The target is a Holliday junction resolvase from Caudoviricetes, possibly a single domain of it.

Target sequence: MKDEHGMWKYLRPKLAPHGMFTRIETGGTASGVPDVDAFIEDYGPLKIELKICKNVNDGFTLRPAQHRFMQDRIKLGDRRLWILASIDDRSISAQPRWLLIHGSSSRQLIEDKSVANWMKHAWYDHHGFLDNESIERLISEMQVV

Starting binder sequence: MSKKKKKQKKRLEEILDYYKKNKIDLSKPKDAFDLMQSPDFEVRALFREALRLLKKFPKKKKQKILDAYFSMFKN

A model of the two together, with the target as the first chain:
């Protein structure tokens, strides 16, 4: 996966059997609205922010507006906010790693961009390409809240 | 109840008993917050396992615990 757009192209057909997943293209970055608007069958709506790390030395970047959006929504009672991060650094592994992180950790994620820190906050951590079992697990973890 | 469900129920009881023995009350906001936001991965992982197992059993207990955790983000 080359970037977050490539990450979405990879994810979309795998997620589609489990609900309706739509990428939000607002054009502006100031809103902090997550990339993916989702509705999981028999569960309901949620939002997913996509993040990719191509070089572990760079880490992940959660933007201040994205952090602020998640904090504000959680304060208002919206718990259905997720970050789906991929470590896809070919210099250390031929296979990606996938981290599902709840939006309630957004402060800790913005304070420390390191892969090690983001891994510590994952609700689900999968090493390798996503198959039916790992996708079902991902969907199930998002429904905990 | 299937063998899988009986194993999951037993595991949940073990986790809840562990919390009780260590005087951890999952319905208290600070306790739930400290578990989920612990710097120790194993502490967080155990709490998430408990929440996953509670999804398959009494939903009222899971909701109470989640309400306690998320209340720490108000104000």
């Amino acid at each position: 996966m080359k970037d977050e757009h490539g990450m979405w192209k990879y994810l979309r057909p795998k997620l589609a059997p489990h609900g309706m997943f739509t990428r939000i293209e607002t054009g502006g970055t100031a809103s902090g609205v997550p990339d993916v608007d989702a509705f999981i069958e028999d569960y309901g709506p949620l939002k997913i922010e996509l993040k990719i790390c191509k070089n572990v030395n760079d880490g992940f970047t959660l933007r201040p507006a994205q952090h602020r959006f998640m904090q504000d929504r959680i304060k208002l009672g919206d718990r259905r906010l997720w970050i789906l991060a991929s470590i896809d650094d070919r210099s250390i592994s031929a296979q990606p790693r996938w981290l599902l992180i709840h939006g309630s950790s957004s402060r800790q994620l913005i304070e420390d961009k390191s892969v090690a820190n983001w891994m510590k906050h994952a609700w689900y951590d999968h090493h390798g390409f996503l198959d039916n079992e790992s996708i079902e697990r991902l969907i199930s973890e998002m429904q905990v809240v | 109840m299937s063998k899988k469900k009986k194993k999951q129920k037993k595991r949940l009881e073990e986790i809840l008993d562990y919390y009780k023995k260590n005087k951890i009350d999952l319905s208290k906001p600070k306790d739930a917050f400290d578990l989920m936001q612990s710097p120790d991965f194993e502490v967080r992982a155990l709490f998430r396992e408990a929440l996953r197992l509670l999804k398959k059993f009494p939903k009222k207990k899971k909701q109470k615990i989640l309400d306690a955790y998320f209340s720490m983000f108000k104000n």

Every structure and binding outcome here is a computed prediction, with nothing measured.

The first candidate, M36Y+Q37F+R48K+P58D, is far superior to the starting design by the score and becomes the reference. The start has no reliably predicted binding mode. Now Tyr36 on binder helix 2 hydrogen-bonds to and rests against target Trp123, while Phe37 lies against target Ser105, Gln108 and His121. On helix 3, Lys48 also touches Trp123 and hydrogen-bonds to the target's Ala122 backbone. Asp58, in a binder loop, makes no lasting contact. The broad aromatic faces plausibly help seat the binder, though the four changes share the credit.

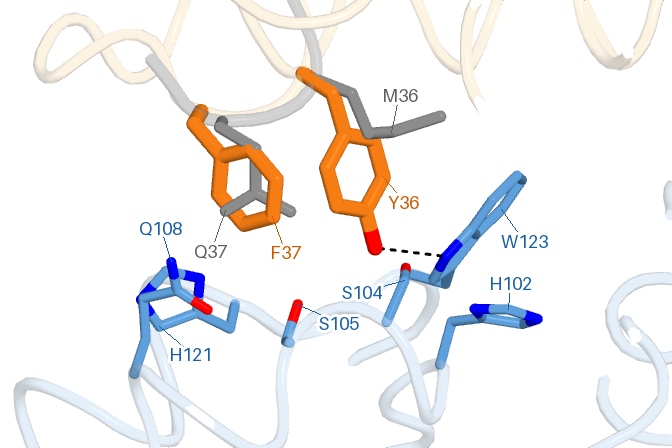
Q37F and M36Y near target Ser105, Gln108, His121 and Trp123, with old side chains gray, new ones orange and target residues blue. Throughout, dashed lines are the polar contacts of just the one model drawn; the text follows the consensus of the predictions, so the two can differ.

F37E+K48R is far inferior to the reference by the score, and no dependable complex is predicted. Glutamate puts a charge where the Phe37 ring covered target Ser105, Gln108 and His121. Arginine keeps the charge of Lys48, but its wider tip may fit poorly by target Ala122 and Trp123.

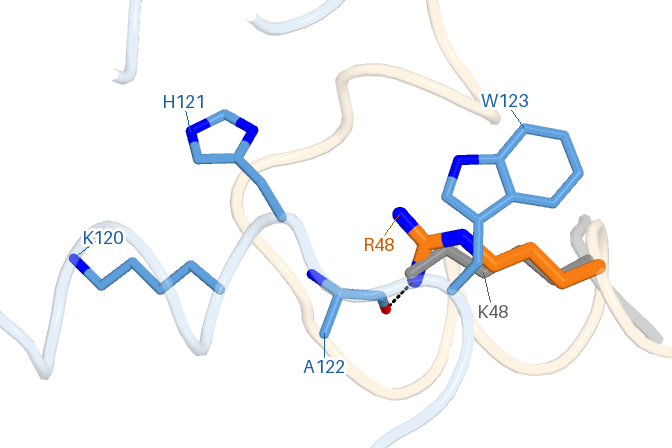
K48R beside target Ala122 and Trp123.

Y36F+F37N also scores as far inferior. Phe36 still meets target Trp123 but lacks the hydroxyl for a hydrogen bond. Asn37 trades the ring's packing for a hydrogen bond to target Gln108, and binder Arg52 loses its bond to the Trp123 backbone. The new polar contact apparently cannot repay these losses.

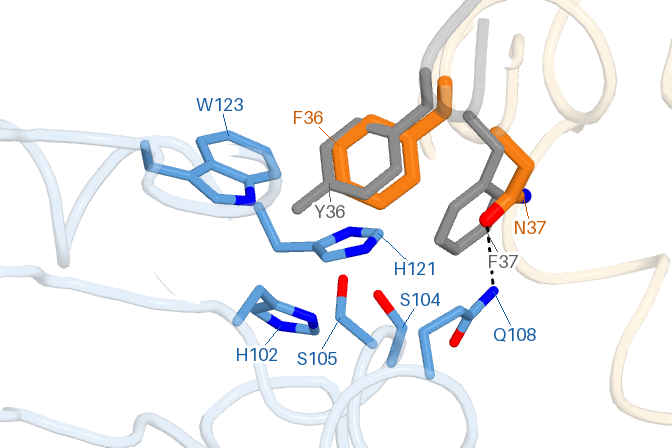
Y36F and F37N near target Gln108, His121 and Trp123.

With K55L+Y69F, the candidate falls far below the reference. Lys55 on helix 3 lies along target Gln143 and Val144, whereas the shorter leucine reaches only Val144. On helix 4, Phe69 stays against target Ser104 but cannot make the tyrosine's hydrogen bond to it. Extra hydrophobicity seems a poor exchange for these contacts.

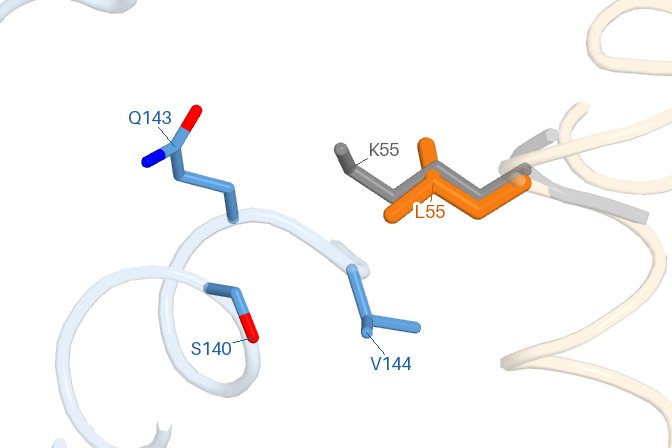
K55L beside target Gln143 and Val144.

F37V+R44G+L51M+D67Y is far inferior by the score and leaves the binder's placement uncertain. Besides shrinking Phe37, it removes Arg44, which touches target Lys120 and bonds to its backbone despite their like charges. It also replaces Leu51, which lies against target Trp123, and gives up the salt bridge from Asp67 to target Arg79. Any of these could be responsible.

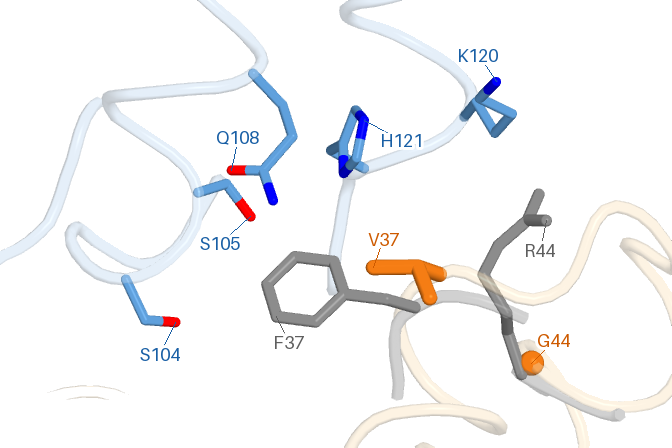
F37V and R44G near target Ser105, Gln108, Lys120 and His121.

By the score, V43T+A50S is superior, and it becomes the reference. Both changes put a hydroxyl on helix 3, at positions that do not consistently touch the target before or after. The contacts therefore offer no explanation for the gain.

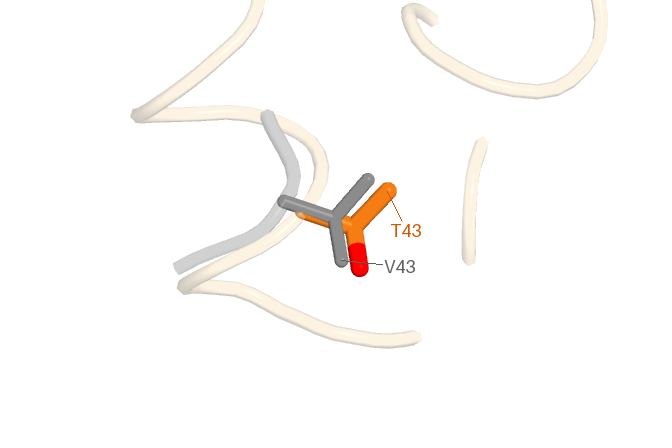
V43T, with no target residue close enough to be drawn.

F37W+R44A+L66I+F70Y proves far inferior to this reference, with no reliable docking. On helix 4 of the reference, Leu66 touches target Val145, and Phe70 sits against target Ile74, Arg79 and His102. A branch nearer the backbone at 66 or larger side chains at 37 and 70 may disturb the fit, but losing Arg44's bond to the target's Lys120 backbone could matter as much.

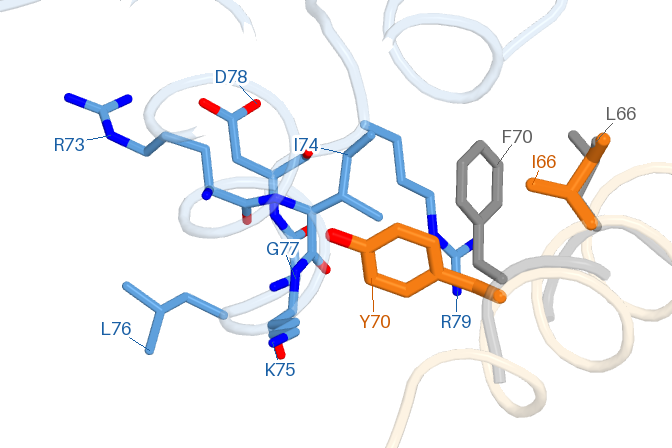
F70Y and L66I near target Ile74 and Arg79, with the variant laid onto the earlier design's pose.

For K55W+D67R the score is far inferior, and the prediction settles on no clear complex. A bulky indole replaces the flexible lysine along target Gln143 and Val144. Reversing the charge at binder position 67 would likely turn attraction to target Arg79 into repulsion.

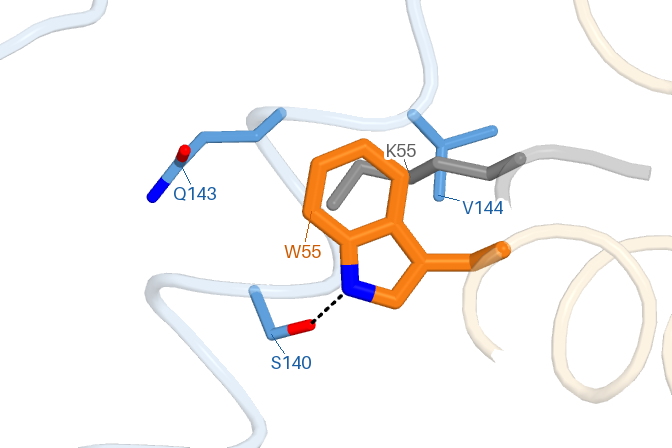
K55W beside target Gln143 and Val144.

The candidate F37E+K62Y is far inferior as well, again without a trustworthy binding mode. It gives up both the Phe37 packing and the hydrogen bond from Lys62, on helix 4, to the target's Val144 backbone. Glutamate at 37 has now fared badly with two different partners, which casts suspicion on it without isolating it.

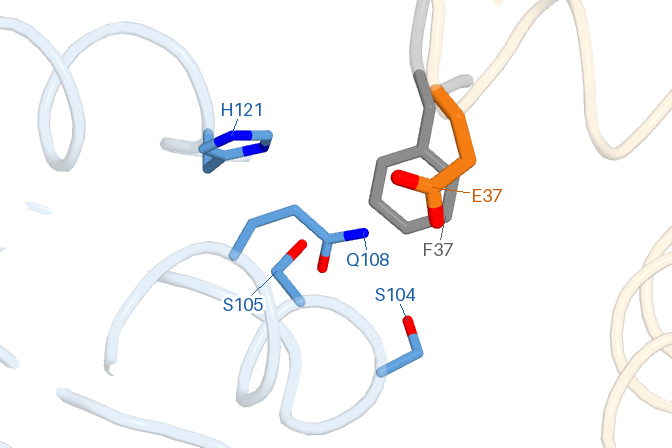
F37E near target Ser105, Gln108 and His121, with the variant laid onto the earlier design's pose.

R52V+F73W scores as far inferior to the reference. On helix 4, Trp73 keeps the phenylalanine's contacts with target Ile74 and Ser104 and adds a hydrogen bond to target Gln71. Binder Tyr36 also picks up bonds to target Ser105 and Trp123. Val52, however, only grazes target Glu141 and Val144, where arginine formed a salt bridge with Glu141 and bonded to the Trp123 backbone. That loss probably outweighs the gains, even though it removes a positive charge near target Arg137.

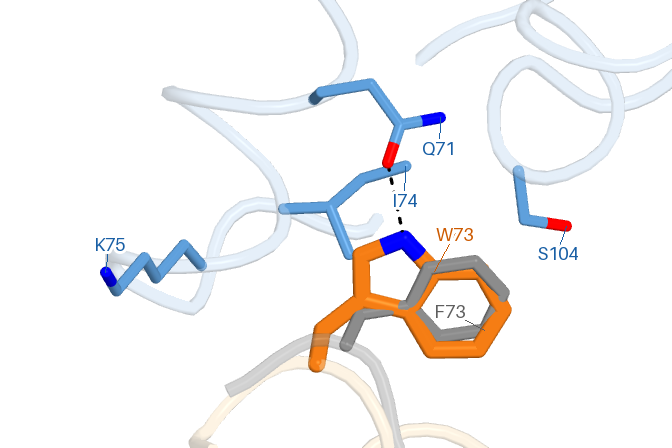
F73W beside target Gln71, Ile74 and Ser104.

K62I+F70V yields a far inferior score and no well-defined complex. Isoleucine's side chain cannot hydrogen-bond to the target's Val144 backbone, and valine is probably too small to span target Ile74, Arg79 and His102 as Phe70 does.

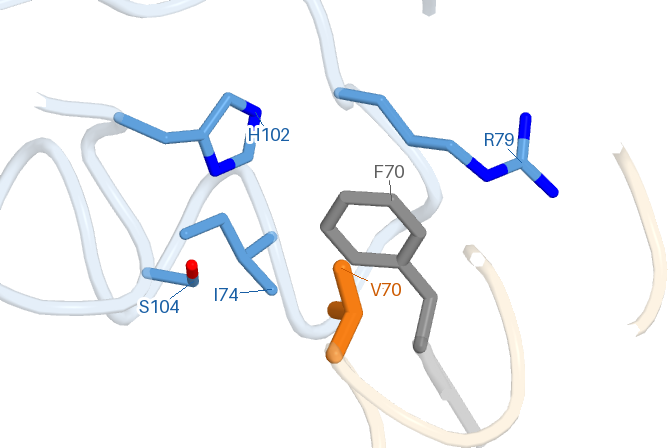
F70V beside target Ile74, Arg79 and His102.

Next, F37A+K55F+Y69N+F70Y is far inferior by the score, with the binder's position unresolved. It strips the rings facing target His121 and Ser104, puts a rigid ring by target Gln143 and Val144, and adds a hydroxyl near target Ile74. With contacts altered on three binder helices, no one change can be blamed.

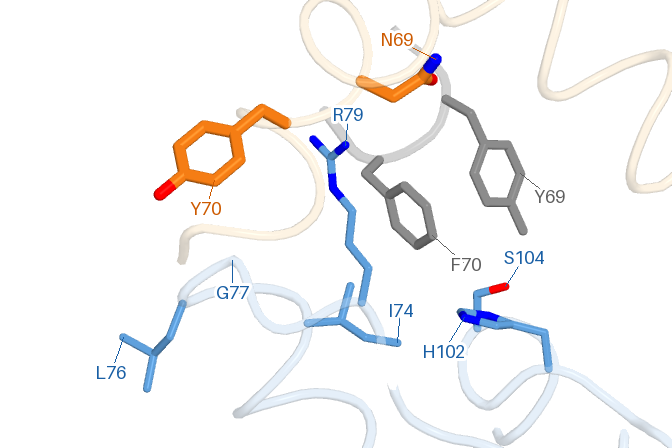
F70Y and Y69N near target Ile74, Arg79, His102 and Ser104, with the variant laid onto the earlier design's pose.

Y36A+K48L+F70S+K74M likewise scores far below the reference and has no dependable placement. Two binder residues lying against target Trp123 are replaced, the side-chain bond to the target's Ala122 backbone is no longer possible, and serine offers little of Phe70's surface. Binder Lys74 only brushes target Lys75, so its replacement seems the least likely cause.

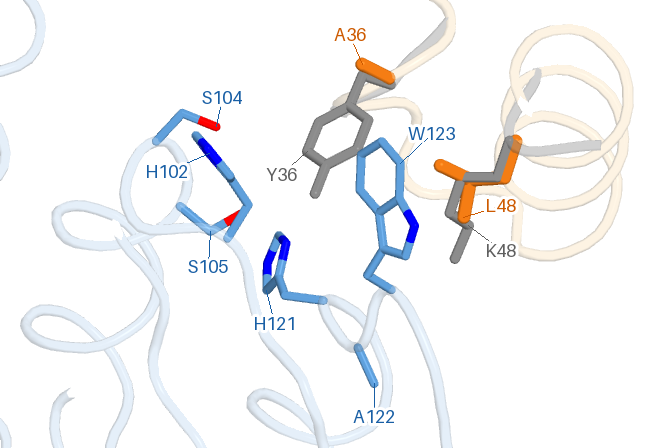
K48L and Y36A near target Ala122 and Trp123, with the variant laid onto the earlier design's pose.

The score for Y36F+F37I is far inferior. Phe36 keeps target Trp123 and adds target His102, but Ile37 makes only glancing contact with the three residues the ring covered. Helix 3 also rearranges its contacts: Lys48 moves its backbone bond from target Ala122 to Trp123, while Arg52 loses its own bond to Trp123 and its packing against target Glu141. New contacts from Arg44 to target His121 and Leu51 to target Val144 apparently do not compensate. Hydrophobicity alone seems insufficient at 37.

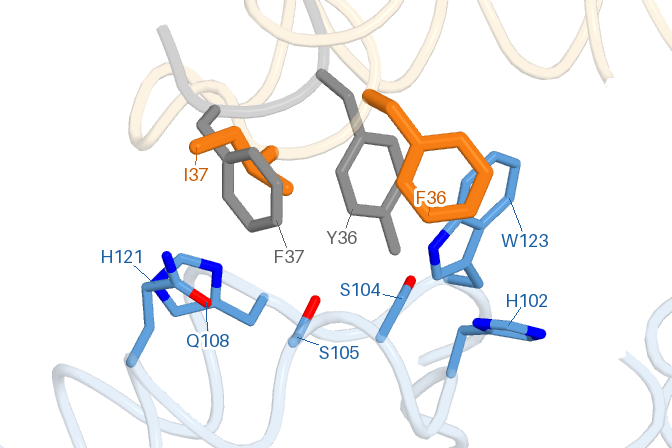
Y36F and F37I near target His102, Gln108, His121 and Trp123.

K62A+F73L comes out far inferior by the score, with no convincing docked structure. Alanine forfeits the bond to the target's Val144 backbone, and leucine may cover target Ile74 and Ser104 less well than Phe73. All three replacements for Lys62 have now accompanied an uncertain complex, though none is tested alone.

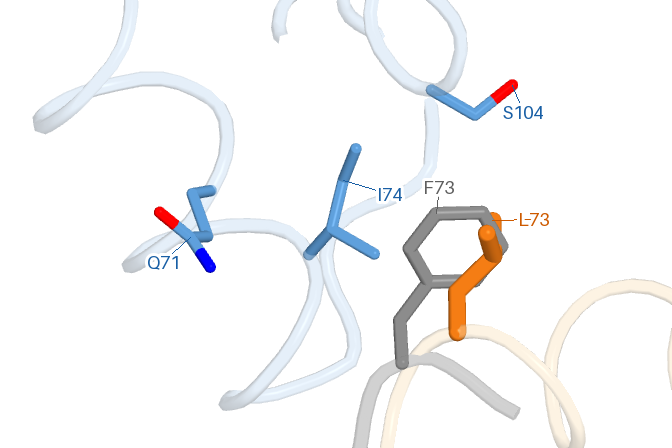
F73L beside target Ile74 and Ser104.

F33Y+L35A is superior by the score and takes over as the reference. Neither of these helix 2 positions had a persistent target contact, and now Tyr33 just skims target Gln108. Nearby, Tyr36 gains hydrogen bonds to target Ser105 and Trp123, and Lys48 gains packing against target Ala122. The benefit may be indirect, through a better seating of the neighboring residues.

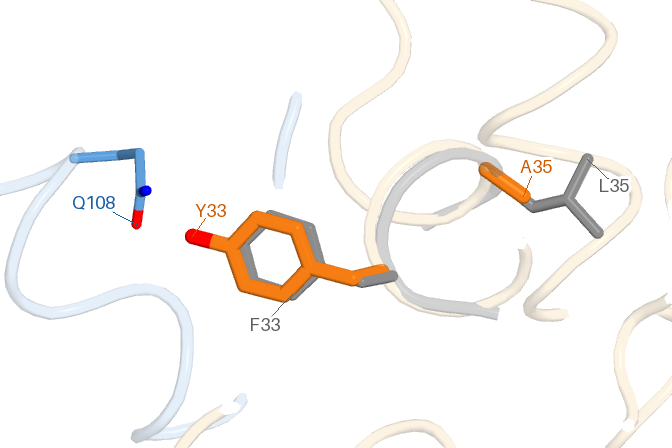
F33Y and L35A, with target Gln108.

Against this reference, L51F+R52K is far inferior by the score. Phe51 keeps target Trp123 and also reaches target Val144. Lys52 preserves the salt bridge to target Glu141 but drops the bond to the Trp123 backbone. Binder Arg44 also loses its bond to the target's Lys120 backbone, and Lys55 its contact with target Gln143. The larger ring may displace helix 3, or arginine's additional hydrogen-bond donors may be needed at 52.

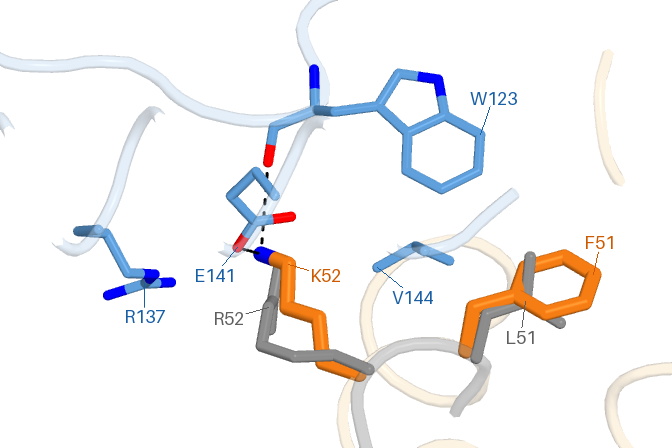
R52K and L51F near target Trp123, Arg137, Glu141 and Val144.

The best design overall carries F33Y+L35A+M36Y+Q37F+V43T+R48K+A50S+P58D. It is far superior to the start by the score, and its interface is predicted with confidence.

Final binder sequence: MSKKKKKQKKRLEEILDYYKKNKIDLSKPKDAYDAYFSPDFETRALFKESLRLLKKFDKKKKQKILDAYFSMFKN

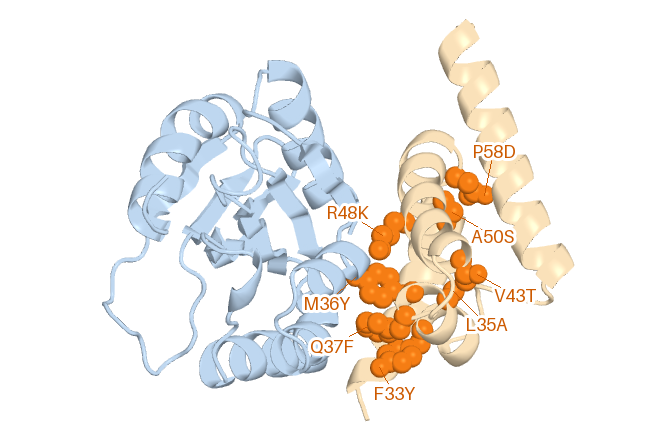
The whole final complex, with the target pale blue, the binder pale orange and side chains that differ from the start as orange spheres.

The predictions favor a binder that meets this target with three helices, although positions always change in groups, so individual preferences remain inferences. On helix 2, they favor a hydroxyl-bearing ring, Tyr36, at target Ser105 and Trp123, and a plain ring, Phe37, across target Ser105, Gln108 and His121.

On helix 3, they favor long, basic side chains that can bond to the target's backbone: Arg44 to Lys120, Lys48 to Lys120 and Ala122, and Arg52 to Trp123, with a salt bridge to Glu141 as well. Binder Leu51 adds moderate hydrophobic bulk at target Trp123, and Lys55 reaches along target Gln143 and Val144.

On helix 4, they favor Lys62 bonding to the target's Val144 backbone, Leu66 against target Val145, acidic Asp67 opposite target Arg79, and Tyr69 bonding to target Ser104. Binder Phe70 and Phe73 supply flat nonpolar faces around target Ile74.

The predictions argue against shrinking or enlarging these rings, removing their hydroxyls, reversing the charge at 67, or replacing the basic contact residues, even by swapping lysine and arginine. Once the interface forms, the only gains come from positions with little or no direct target contact.